# Designing a minibinder against a TIGR03757 family protein

The target is a TIGR03757 family integrating conjugative element protein from Pasteurellaceae.

Target sequence: MQAKTSFYIAPLLLFSVVASANPANQLADIKVKVFTSQTYPIQQSHLADVVYHLDSVEKLEESFLPNLSTDPTQAEQQVRQVMKTTEWKQFETKLKIAYQGVIEGWKQGVMKIPAVVFETSNPAYSSVIYGETDVGKAIVLYRDDLLKRGNFQ

Starting binder: MSKEEKIEELLEKFLDSIDNPNEAIKTLIELFEVLGNKNFVKIAERIEKKINKKVGKFIIIIYLIPLYLIFSELGNEKLKKKVEKAMKKYGIE

Computed backbone of the complex, before any changes:
């Protein structure tokens, strides 16, 4: 996807029009969460607190499915043995992390990807930027929007 | 029937049908649709095309994980505990 930079800023889940009691300098608790897939490589990802790849569930399931016997009794024994291994515990942990990404996107109301979510303790300063793959640019856009909203709220 | 009553009905139906993977996966898709989680619907629909009787039960039980996480996030302790009990029965922690 060689899309032109098309992005927009939207309030996340809750929208507040109340004049802010918290100045922009109180944003030290901002969490930067990215929601993406292999289709949208992320630049400056080290600036994000977490990057969720929403396609990772499919990849994990494809990589782990055991070569099971056609005999149901033997297949059950194979799965029971696999479930005792360190490899299963690692798979289970990775799967929980992948599902957490899907659930977090659902919780945050992320409607499409790529998305950079700015989550703060004050919902008036929480927002989402869609369509931007460079976390550094998304942070600049977010800070510019906060200054503008703070002047006109 | 309220949305919450439908969710409980579908979860109970899912948990009762794990030994019938084709029925269980269809119920799971319906449950994710009612929960409004389109990504989980897509994931479950992909698995439905691949499910077979010999391995389907074990593929189905891994979906107890996202169900537990969903009901934890929703604060629904009743349904969370039902899922947790099933997870323990099938050896998922």
């Amino acid at each position: 996807m060689q899309a032109k930079t098309s992005f927009y800023i939207a309030p996340l889940l809750l929208f507040s029009v109340v004049a802010s009691a918290n100045p922009a300098n109180q944003l030290a608790d901002i969490k930067v969460k990215v929601f993406t897939s292999q289709t949208y490589p992320i630049q400056q990802s080290h600036l994000a607190d977490v990057v969720y790849h929403l396609d990772s569930v499919e990849k994990l399931e494809e990589s782990f499915l055991p070569n099971l016997s056609t005999d149901p009794t033997q297949a059950e024994q194979q799965v029971r043995q696999v479930m005792k291994t360190t490899e299963w515990k690692q798979f289970e942990t990775k799967l929980k992390i992948a599902y957490q990404g899907v659930i977090e996107g659902w919780k945050q109301g992320v409607m499409k990807i790529p998305a950079v979510v700015f989550e703060t303790s004050n919902p008036a300063y929480s927002s989402v930027i869609y369509g931007e793959t460079d976390v550094g640019k998304a942070i600049v856009l977010y800070r510019d929007d906060l200054l503008k909203r703070g002047n006109f709220q | 029937m309220s949305k919450e009553e439908k969710i409980e009905e579908l979860l109970e139906k899912f948990l009762d049908s794990i030994d019938n993977p084709n029925e269980a996966i269809k119920t799971l898709i319906e449950l994710f649709e009612v929960l409004g989680n389109k990504n989980f619907v897509k994931i479950a629909e992909r698995i439905e095309k691949k499910i077979n009787k010999k391995v389907g039960k074990f593929i189905i039980i891994i979906y107890l994980i996202p169900l537990y996480l969903i009901f934890s996030e929703l604060g629904n302790e009743k349904l969370k505990k039902k899922v947790e009990k099933a997870m323990k029965k099938y050896g998922i922690e």

Every structure and outcome here reflects a computer model's view of the interface, and none is a laboratory measurement.

## Trial 1

Q: What does K54A+E73R do to the starting binder?

A: The predicted complex is about as stable as before, so the starting design remains the current lead. Binder position 54, in a loop, only grazes the target either way. On helix 4, R73 trades a salt bridge with target K107 for one with target E104 and reaches target I103, but it also puts a positive charge beside K107. These effects may cancel.

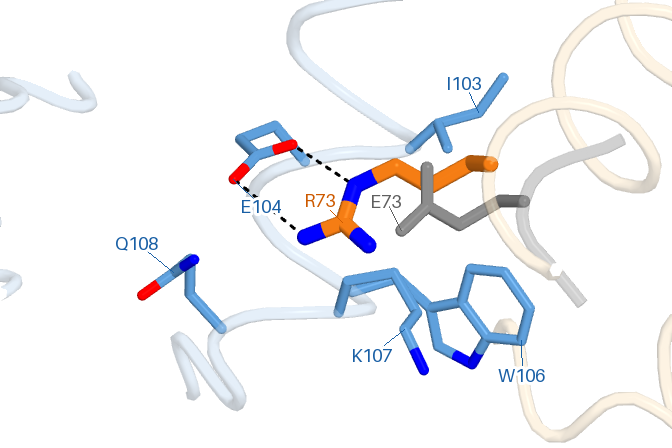
E73R near target I103, E104 and K107, with the old side chain gray, the new one orange and target residues blue. Each close-up shows one of several predicted models, with close polar atoms joined by dashes; the description keeps to bonds found in a majority of the models.

## Trial 2

Q: How does F40Y fare on binder helix 3?

A: It is computed to be unfavorable. Binder F40 nestles against target Y99, V102 and I103. Tyrosine loses Y99, and the binder's I43 and I65 lose their respective contacts with target V57 and Y99. The added hydroxyl probably fits this greasy patch poorly.

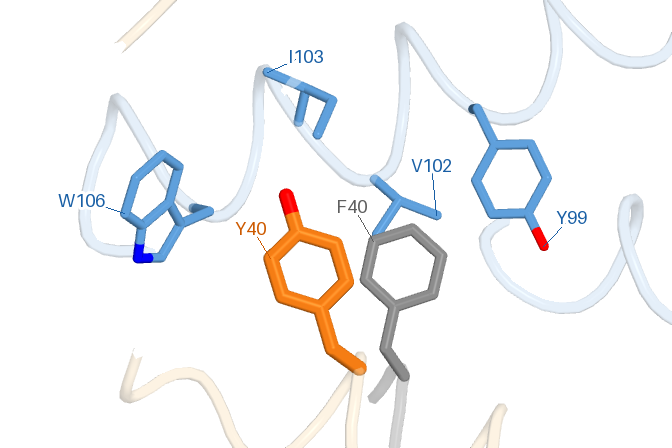
F40Y beside target Y99, V102 and I103.

## Trial 3

Q: What happens with I59V on binder helix 4?

A: Predicted binding hardly changes, and the current lead stays. Isoleucine rests against target L65, which the shorter valine only brushes. A snug fit here seems to be dispensable.

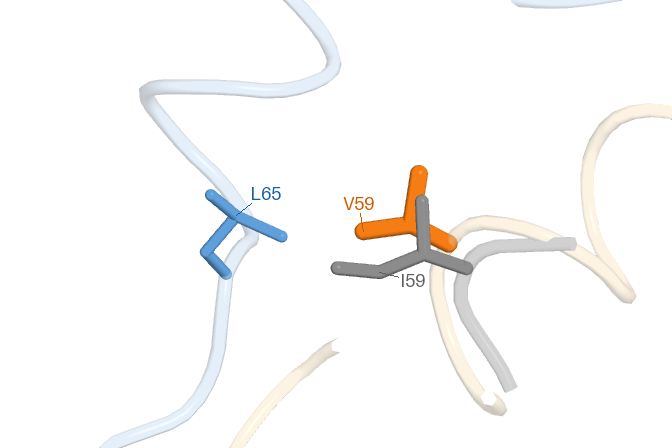
I59V next to target L65.

## Trial 4

Q: What comes of L69V+E93A?

A: The result is a poorer predicted binder. On helix 4, V69 keeps leucine's contact with target I103 and adds Q100. At the binder's tail, A93 loses the hydrogen bond that E93 made through backbone atoms with target E92. Binder I70 also slips off target W106. Either substitution could be responsible.

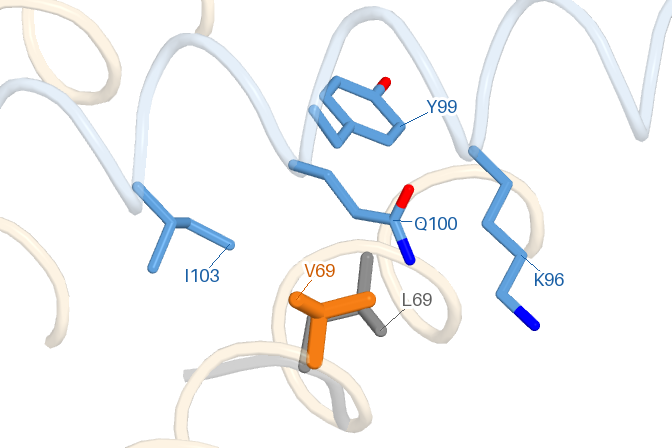
L69V among target K96, Y99, Q100 and I103.

## Trial 5

Q: How does the complex respond to R46K+F58K?

A: The pair is predicted to destabilize it. On binder helix 3, R46 forms salt bridges with target E58 and E61, while lysine keeps only the one to E58. On helix 4, F58 lies against target E76 and V79, while lysine retains only V79. The lost charge pairing and the lost aromatic surface are both plausible causes.

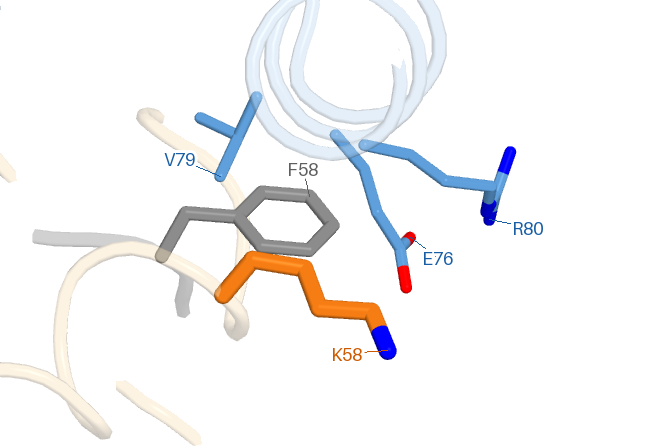
F58K near target E76, V79 and R80.

## Trial 6

Q: What is the effect of L35I+I65L?

A: The pair is computed to be roughly neutral and is not kept. On binder helix 2, position 35 now lies against target W106, and its backbone hydrogen bond to that residue passes to binder G36. On helix 4, L65 meets target K96 and Y99 just as isoleucine did. Both swaps preserve size and hydrophobicity, which may explain the tolerance.

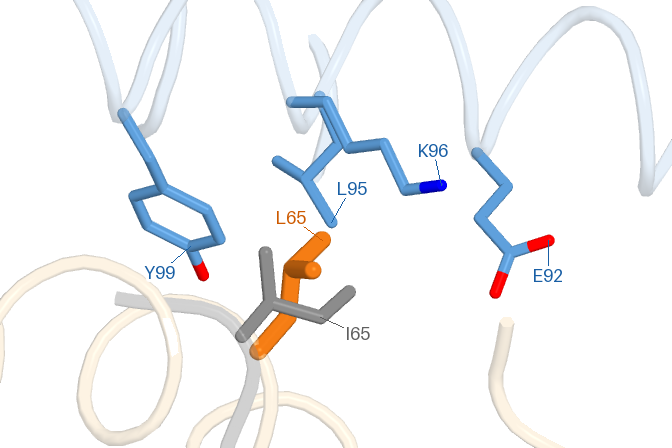
I65L alongside target L95, K96 and Y99.

## Trial 7

Q: Where does F40W+I70W leave the design?

A: It becomes a far poorer predicted binder, with no reliable placement on the target. Originally, binder F40 meets target Y99, V102 and I103, while I70 on helix 4 meets I103 and W106. Tryptophans may crowd these neighboring sites, though the trial cannot separate their effects.

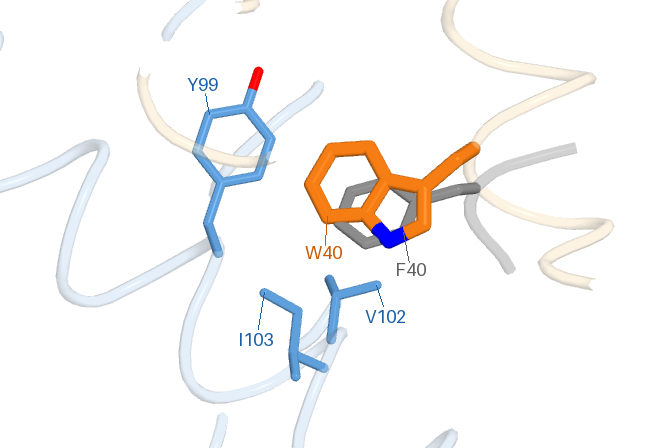
F40W with target Y99, V102 and I103.

## Trial 8

Q: What does I65M do on binder helix 4?

A: Predicted stability stays about level, and the current lead stands. Methionine keeps the contacts with target K96 and Y99 and extends to E92, while binder R46 loses its salt bridge to target E58. Position 65 appears to accept several hydrophobic shapes.

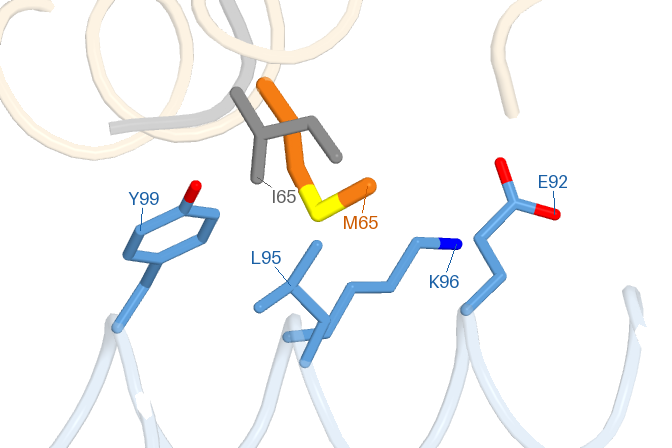
I65M near target E92, K96 and Y99.

## Trial 9

Q: How does F40R play out?

A: It is predicted to destabilize the complex severely, leaving the binder's position uncertain. Arginine brings a charge where phenylalanine covered target Y99, V102 and I103. Together with the tyrosine result, this suggests that the patch favors a nonpolar partner.

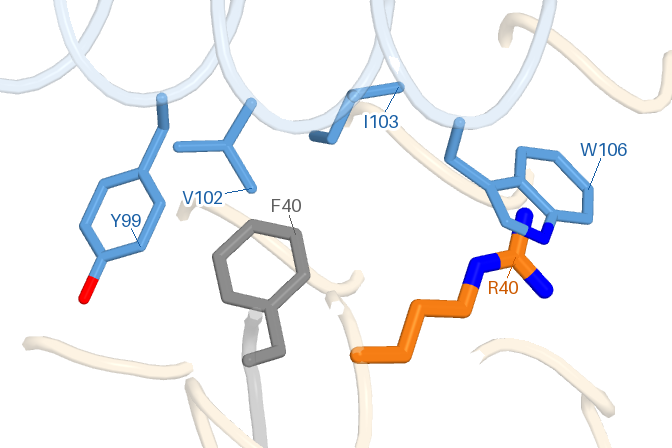
F40R by target Y99, V102, I103 and W106.

## Trial 10

Q: What follows from P66K on binder helix 4?

A: The substitution is computed to be strongly unfavorable, and no dependable binding arrangement emerges. Proline sits against the ring of target Y99. A long, charged lysine may not fit there, and removing proline could also reshape the helix.

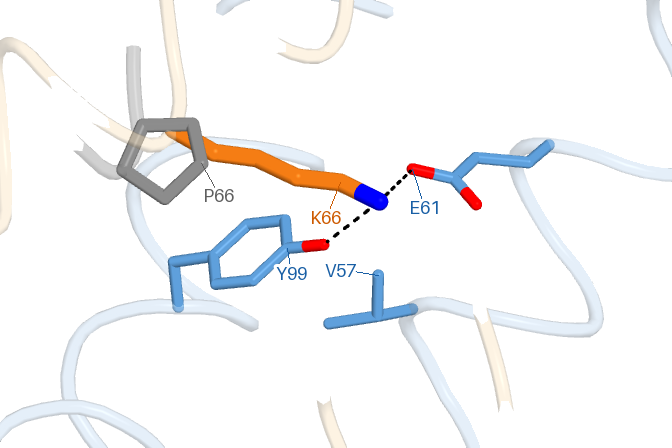
P66K amid target V57, E61 and Y99.

## Trial 11

Q: What does I70E mean for the interface?

A: It yields a poorer predicted binder. Binder I70 spans target I103 and W106, but glutamate holds only I103. Its carboxylate gains no salt bridge and is probably a poor stand-in for hydrocarbon beside the tryptophan ring.

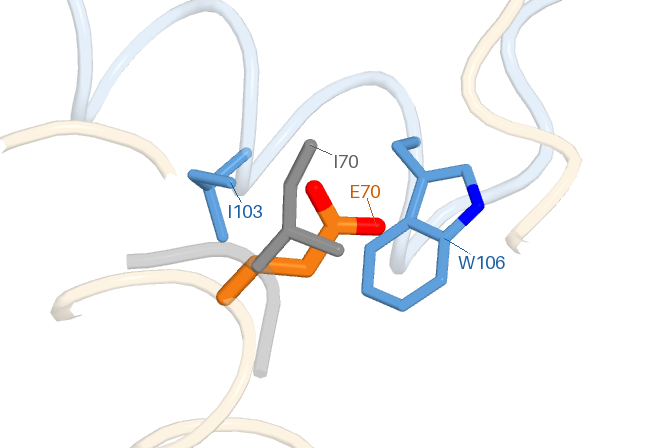
I70E beside target I103 and W106.

## Trial 12

Q: How does L69Q fare on binder helix 4?

A: It is predicted to stabilize the complex, and this design becomes the current lead. Glutamine preserves leucine's contact with target I103 and adds a hydrogen bond to the backbone of target K96. Elsewhere, binder F58, I62 and I92 gain contacts with target P66, W88 and M83, respectively. The benefit may come from a side chain long enough to cover I103, with an amide tip that finds a partner.

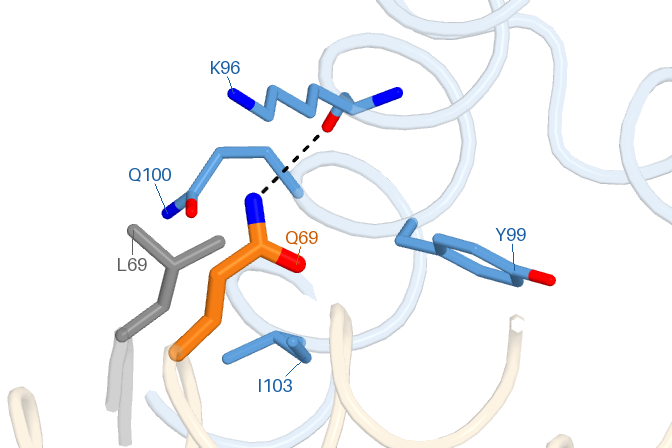
L69Q among target K96, Y99, Q100 and I103.

## Trial 13

Q: What happens when I59R is added to the current lead?

A: The change is computed to be unfavorable. Arginine gives up isoleucine's close contact with target L65 and only skims E61 and E62, forming no salt bridge. Since valine was tolerated with little L65 contact, the likelier problem is the added length or unpaired charge.

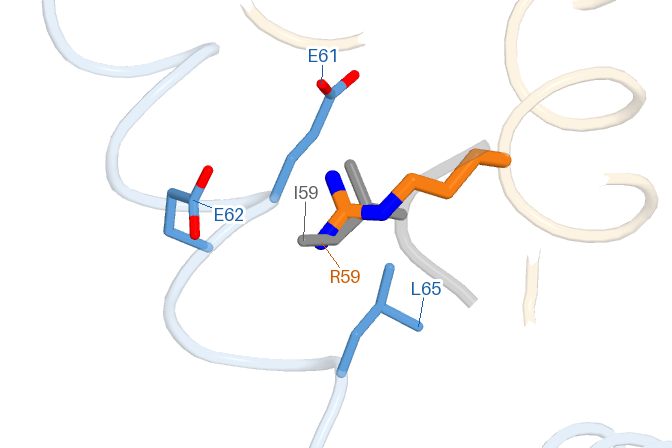
I59R near target E61, E62 and L65.

## Trial 14

Q: What does Y90L do on binder helix 5?

A: It makes a much poorer predicted binder. Tyrosine lies against target E76 and V79, whereas leucine makes only glancing contact with R80 and M83. Binder F58 also loses target M83, and binder Y63 loses its hydrogen bond to target E61. The ring may therefore help seat the wider interface.

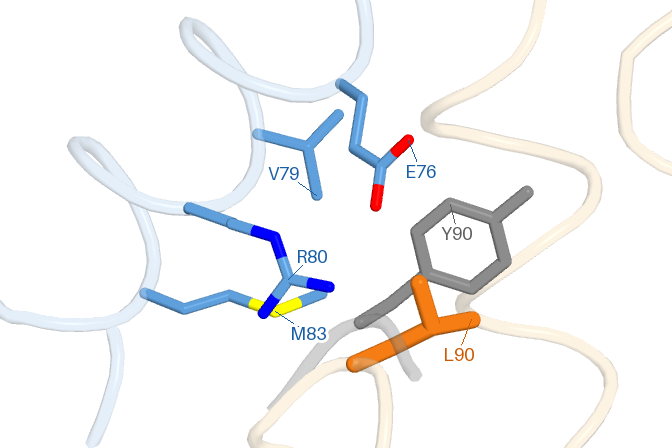
Y90L beside target E76, V79, R80 and M83.

## Trial 15

Q: What comes of Y63F+I65M on binder helix 4?

A: Together they are predicted to destabilize the complex. Without its hydroxyl, binder position 63 loses both its hydrogen bond and its packing with target E61, and merely brushes Y99. Binder M65 again meets target E92, K96 and Y99. I65M alone was about neutral in the starting design, which points to Y63F as the likely cause.

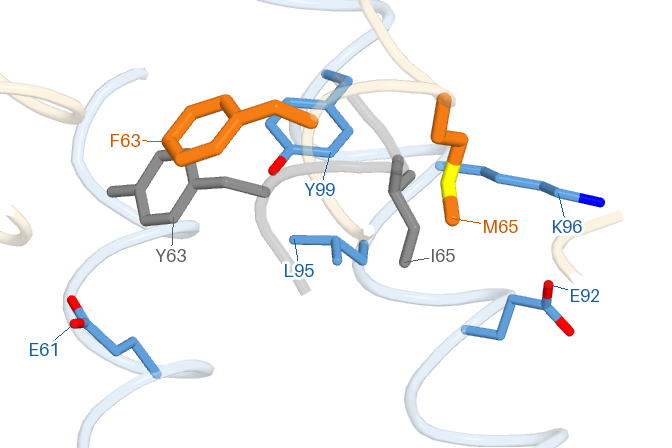
Y63F+I65M with target E61, E92, K96 and Y99.

## Trial 16

Q: How does the current lead respond to N37V+I43H?

A: The result is a better predicted binder, and both substitutions are kept. Binder V37, in a loop, touches target W106 as asparagine did, and H43 on helix 3 touches target V57 as isoleucine did. Binder L35 loses its backbone hydrogen bond to W106, while binder E73 is no longer close to the like-charged target E104. Valine may suit the tryptophan ring better, but the contacts do not clearly explain the gain, and neither substitution is tried alone.

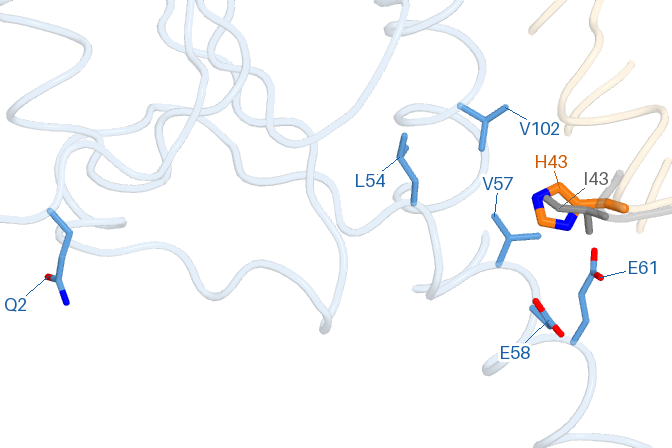
I43H near target L54, V57, E58 and E61.

## The resulting design

The best design carries N37V+I43H+L69Q. It is a far better predicted binder than the start, and its interface is modelled with confidence.

Final binder: MSKEEKIEELLEKFLDSIDNPNEAIKTLIELFEVLGVKNFVKHAERIEKKINKKVGKFIIIIYLIPLYQIFSELGNEKLKKKVEKAMKKYGIE

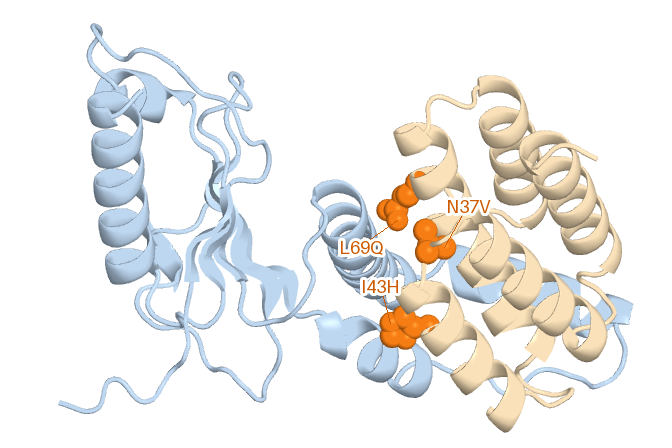
The final complex, with the target pale blue, the binder pale orange and the side chains that differ from the start as orange spheres.

## What this target wants

The predictions favor nonpolar cover for target Y99, V102, I103 and W106. On the binder, that means phenylalanine at 40, compact proline at 66 and isoleucine at 70. Beside them, glutamine at 69 combines packing with a hydrogen bond to the target backbone.

Around target E76, V79 and M83, the models favor aromatic side chains: binder Y90 and, less certainly, F58. The target's acidic E61 and E62 pair with binder R46 and K50, and E61 also takes a hydrogen bond from binder Y63, whose hydroxyl looks worth keeping. Binder V37 and H43 are favored as a pair.

There is some freedom at binder position 65, which accepts isoleucine, leucine or methionine, and at 59, which accepts isoleucine or valine. The predictions argue against the charged substitutions tried at binder positions 40, 59, 66 and 70, a hydroxyl at 40, tryptophans at 40 and 70 together, and trading the ring at 90 for leucine.